# Substitutions at a nanobody's interface with a DUF2969 protein

The target is a DUF2969 domain-containing protein from Lactobacillaceae.

Target sequence: MARREKNVEIFEEEKMVNGNIVLELKTEKNELGSVRQDGNRFVVLLPNGETFKASSQKEAINILIRDYHLHRVN

Starting nanobody, numbered sequentially rather than by an antibody scheme: QVQLVESGGGLVQAGGSLRLSCAASGFTFDVLAMAWFRRAPGKEREFVAAITLRGGNTFYTDSVKGRFTISRDHAKNTVSLQMNSLRPEDTAVYYCATGGGTDGWDYWGQGTRVTVSA

Computed backbone of the complex, before any changes:
């Protein structure tokens, strides 16, 4: 039996807002959240308003993707 | 030690071109973007251009659109600013910066002087 992975296409959008760079992640239907830099750390903003800190962009993006999968939004 | 080192400044006549470079080193953390700012004599530092390091998206202040191009070298953590059709009003010290977070740009180079003569 062939193994099949379920793929969801996630789009990244980088914006300049009030002189600052924000990375947003989303699907066709849902926002996953955003990432901004704060000094040498990254602040992850989830759709529910919770924030987390990460030490890299990759870690920050993974937080958003993991939260999306745990909370599945259509 | 975080270091940003600008180069490529100089004296050029109006209508001419210069290419600035910024080499970044000493980072023990990831960064979203690099940018160029400038400070003309007696004025505040102003934003010129930025490029994001993940997506390669570019942003420009209106007065330089179509004349300046920011670009990066993937392999070297370098960004460049190609400045064409220079005007006397572009005379300034140009600074490389990194960050771009909520509180602005946290790390700055020492600057490179650009003088555009009429």

Every structure here is computed, and every effect comes from comparing modelled complexes rather than from measurement.

## Side chains of CDR1 and CDR2

Applied to the starting design, V31I in CDR1 is predicted to leave binding about the same. Valine contributes a hydrogen bond to target Q57 through its backbone, whereas isoleucine only grazes target Q37 and Q57, and binder L32 and T52 lose some packing. The extra carbon appears to bring no benefit, and the starting design remains the running best.

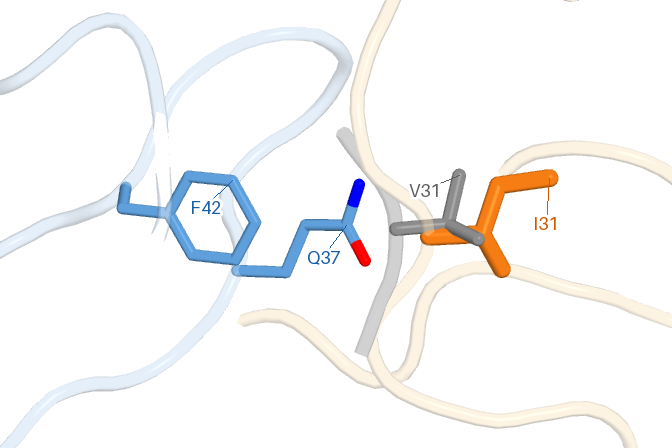
V31I beside target Q37 and F42, with the old side chain in gray, the new one in orange and target residues in blue. These views use one predicted model apiece and draw its polar contacts as dashes; the text counts only contacts that most of the models share.

The modelled interface with F59V, in CDR2, is far worse than that of the running best. The phenylalanine ring lies against target K15, M16 and I21, while valine makes only glancing contact with target E14 and I21. A short, branched side chain probably cannot span this strand surface, and new packing by binder A50 and N57 does not compensate.

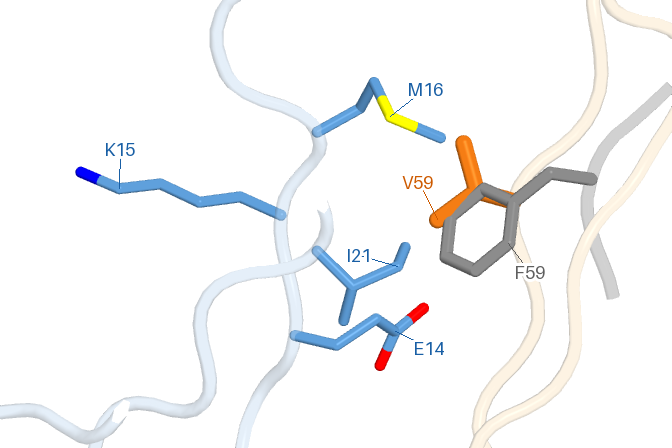
F59V with target E14, K15, M16 and I21.

With F59L in place, predicted binding falls. Leucine rests against target E14 and K15 but gives up M16 and I21, the two nonpolar residues that the ring covers. Hydrophobic character alone therefore seems insufficient at this position, and F59 stays.

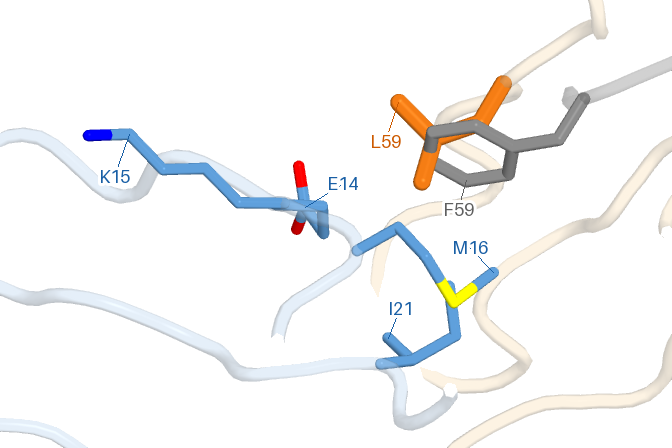
F59L with target E14, K15, M16 and I21.

## CDR3 beside target N20, D38 and G39

Variant D106R has a higher predicted affinity than the running best and takes its place. Aspartate hydrogen-bonds to the backbone of target G39, whereas arginine packs against that residue. The change also replaces a negative charge with a positive one near the acidic target D38. This may explain why the design improves even though binder L32 leaves target R36 and binder T102 loses its backbone hydrogen bond to target N20.

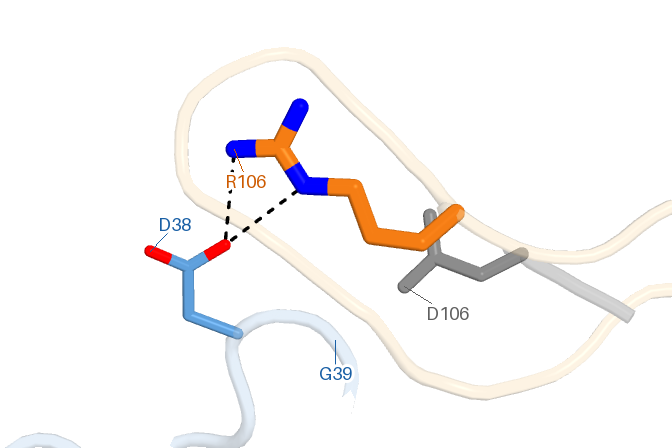
D106R with target D38 and G39.

Once G100Y is added to the D106R design, the binder's hold is expected to loosen greatly. Glycine forms backbone-to-backbone hydrogen bonds with target D38 and G39. Tyrosine keeps only the latter, while packing against target N20 and I21 and bonding to the I21 backbone, and binder L32 loses its own contact with that isoleucine. The ring may gain its contacts at the expense of a better arrangement of the loops.

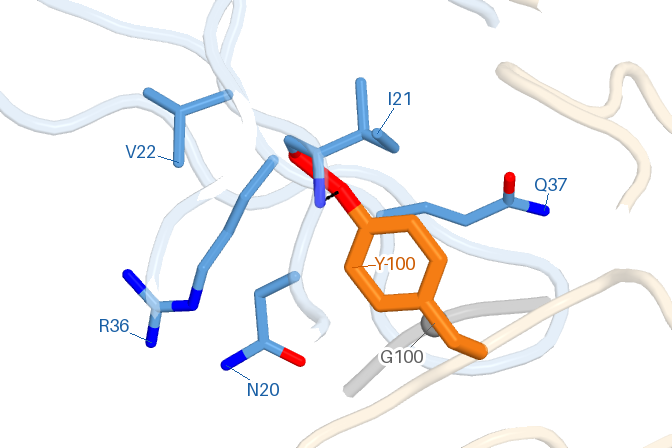
G100Y with target N20, I21, V22, R36 and Q37.

Applied to the running best, the neighbouring substitution G99Y is predicted to disfavor binding. The glycine's backbone hydrogen bond with target G39 gives way to packing against target N20, I21 and Q37, with hydrogen bonds to N20 and the I21 backbone. Binder F59 meanwhile loses contact with target I21, which suggests that the tyrosine competes for a surface already in use.

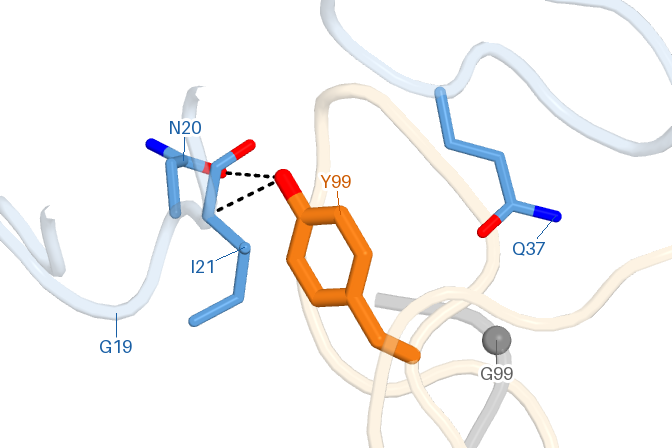
G99Y with target G19, N20, I21 and Q37, the previous binder superimposed on the new pose.

The computed interface for G100N is worse than that of the running best. Asparagine hydrogen-bonds to target N20 and to the backbone of target G19 and I21, but the glycine's bonds with target D38 and G39 disappear. Since both a modest polar side chain and a large aromatic one do harm, the loop may depend on the compactness or backbone freedom of glycine. Only D106R is carried forward.

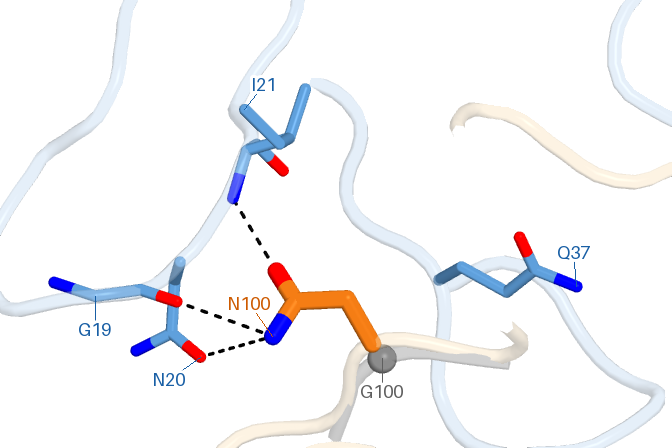
G100N with target G19, N20, I21 and Q37.

## The target strands from E12 to I21

With G55R in CDR2, predicted binding rises. Glycine scarcely reaches target E14 in the running best, whereas arginine lies along target E12 and E14 and forms a salt bridge with E12. Binder D30 also gains a hydrogen bond to target Q57. A long, positively charged side chain plausibly suits this pair of glutamates, and the running best now carries both G55R and D106R.

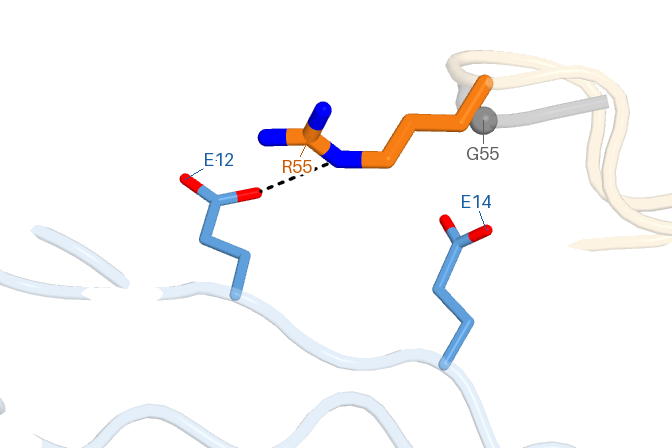
G55R with target E12 and E14.

Variant A50W, also in CDR2, has a much lower predicted affinity than this new running best. Alanine only brushes target M16 and I21, while tryptophan packs against both, and CDR3 gains backbone hydrogen bonds. In CDR1, however, binder D30 and V31 lose hydrogen bonds to the helical target residue Q57. The bulky indole may shift the way the binder sits, gaining local contact at a cost elsewhere.

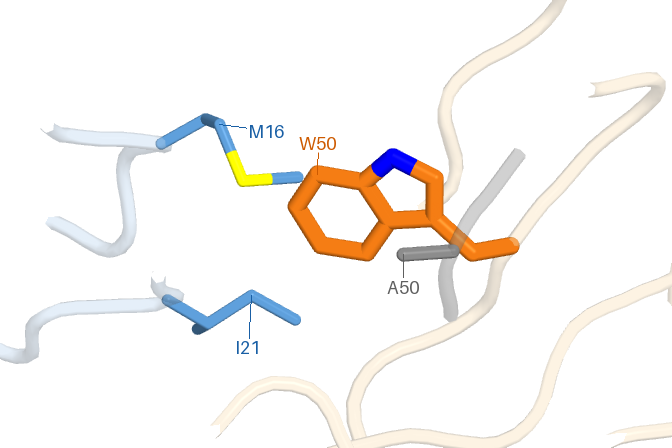
A50W with target M16 and I21.

When A33M is present in CDR1, the modelled hold on the target loosens sharply. Alanine already packs against target I21, and methionine extends that contact to target N20. Binder D30 and V31 again lose hydrogen bonds to target Q57, and binder T102 parts from target R36. As at position 50, a small residue seems to let the surrounding interface settle, so both alanines are retained.

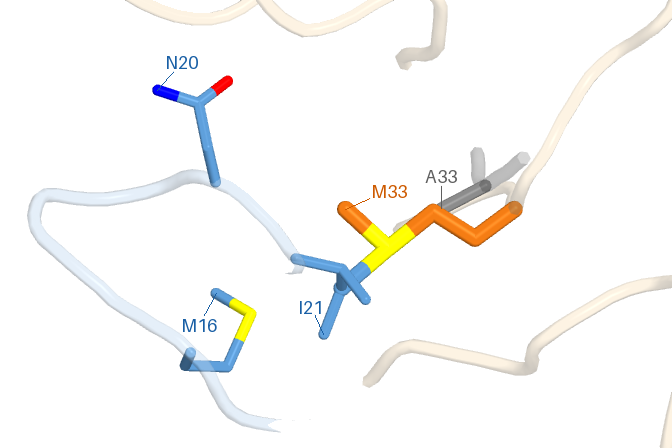
A33M with target M16, N20 and I21.

Introduced into the running best, F59Y is predicted to disfavor binding strongly. Tyrosine preserves the ring's packing against target K15, M16 and I21 and adds a hydrogen bond to the backbone of target E14. The contacts do not explain the result, although the cost of removing water from the hydroxyl is one possibility.

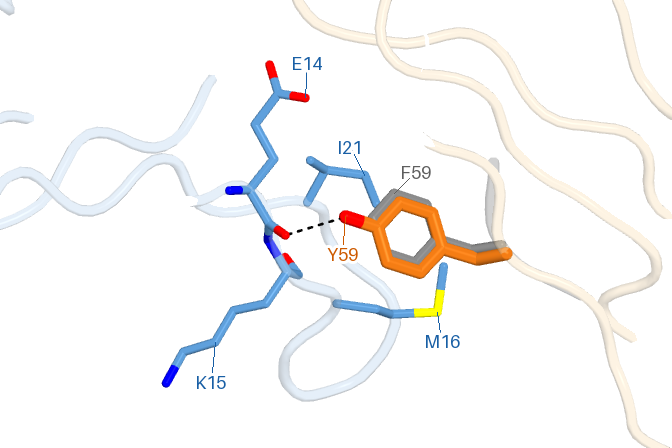
F59Y with target E14, K15, M16 and I21.

## The loops around target I21, Q37 and G39

The modelled interface for G99Y, now in the presence of both arginines, is far worse than that of the running best. Tyrosine again exchanges the backbone bond with target G39 for contacts with target N20, I21 and Q37, and binder F59 again loses I21. This time binder D30 and V31 also lose hydrogen bonds to target Q57, which may account for the larger penalty.

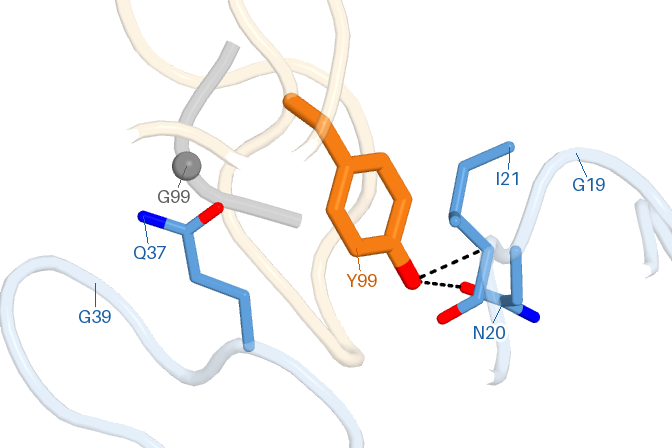
G99Y with target G19, N20, I21, Q37 and G39.

With V31D in CDR1, computed binding falls. Aspartate packs against target Q37 and hydrogen-bonds to it, in place of valine's backbone bond to target Q57. Some packing is gained elsewhere, but binder F29 leaves target N40, and binder D30 loses hydrogen bonds to target Q37 and Q57. Given that isoleucine is tolerated here, a second negative charge beside binder D30 may be what unsettles the loop.

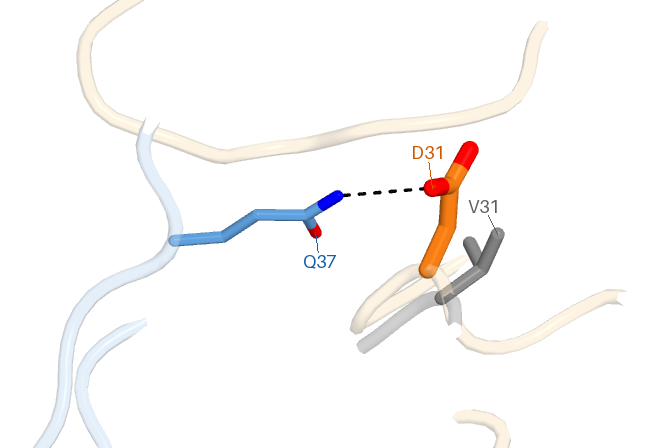
V31D with target Q37.

Variant F59L, made this time in the design with both arginines, has a far lower predicted affinity than the running best. Of the ring's three partners, target K15, M16 and I21, leucine retains only M16, and binder R106 also loses its packing against target D38. In both backgrounds, leucine covers only part of the surface that phenylalanine spans.

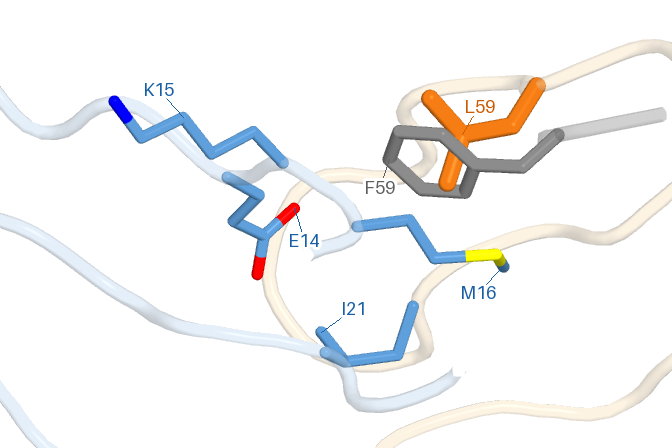
F59L with target E14, K15, M16 and I21.

When G100Y is added to the same running best, the binder's hold is again expected to loosen greatly. Tyrosine packs against target N20 and makes backbone bonds with target D38 and G39, where glycine in this background bonds only with D38. Its neighbours fare worse: binder G99 loses its backbone bond with target G39, and binder G101 loses those with target N20 and Q37. The cost thus seems to fall on the glycine stretch as a whole.

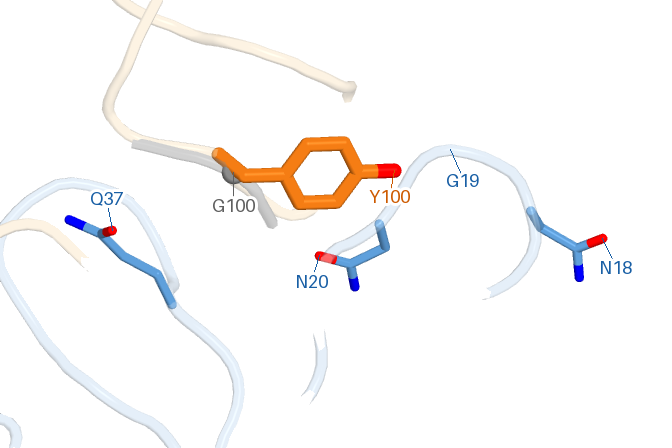
G100Y with target N18, G19, N20 and Q37.

Applied to the running best, Y107Q in CDR3 is predicted to weaken binding severely. Tyrosine rests against target G39, whereas glutamine finds no lasting contact, and binder D30 and V31 lose hydrogen bonds to target Q57. Glycine leaves its backbone accessible to a flat ring, so the tyrosine may help to brace the binder in a way that a flexible amide cannot.

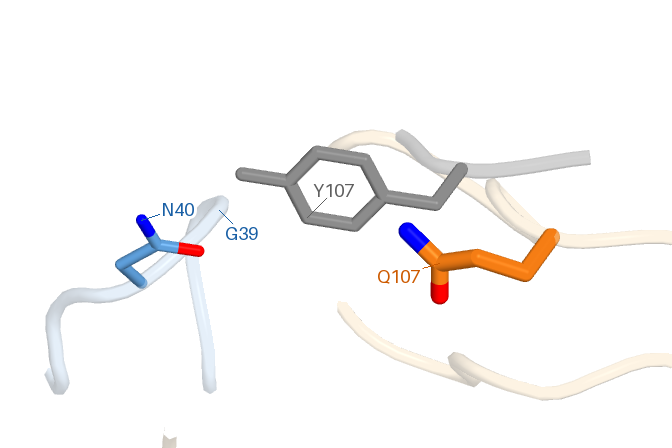
Y107Q with target G39 and N40.

## The interface as a whole

The best design overall combines G55R and D106R. It is predicted to bind far better than the starting nanobody, with moderate confidence in the modelled interface.

Final sequence: QVQLVESGGGLVQAGGSLRLSCAASGFTFDVLAMAWFRRAPGKEREFVAAITLRRGNTFYTDSVKGRFTISRDHAKNTVSLQMNSLRPEDTAVYYCATGGGTDGWRYWGQGTRVTVSA

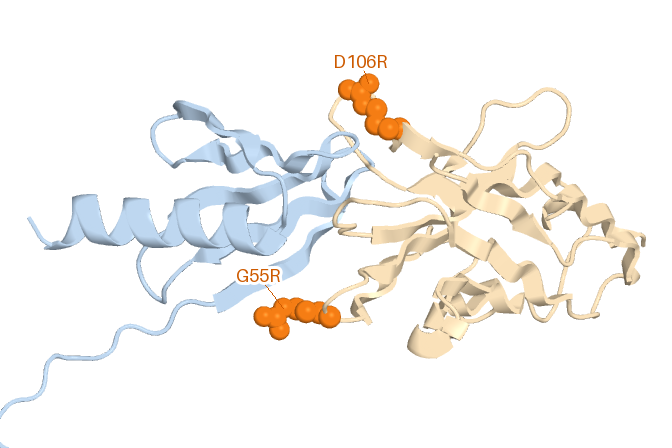
The final complex, with the target in pale blue, the binder in pale orange and the side chains introduced by G55R and D106R as orange spheres.

The predictions favor positive charge facing the target's acidic residues. In the final model, binder R55 joins R54 in forming salt bridges with target E12, and binder R106 forms one with target D38. Polar binder residues T52 and N57 hydrogen-bond to target E14, although neither is varied here.

They also favor aromatic rings at two binder positions: phenylalanine at 59, across target K15, M16 and I21, and tyrosine at 107, against target G39. At 59, neither the smaller aliphatic residues nor tyrosine can stand in. Elsewhere the preference is for small residues, with alanine at binder positions 33 and 50 and glycine at 99 and 100, where the backbone itself bonds to the target. Binder position 31 accepts valine or isoleucine.

The changes to avoid, on these predictions, are loss of either ring, a hydroxyl on binder F59, aspartate at 31, and added bulk near target N20 and I21. Such bulk creates local contacts but repeatedly costs existing ones, particularly the backbone bonds of CDR3 and the bonds from CDR1 to target Q57.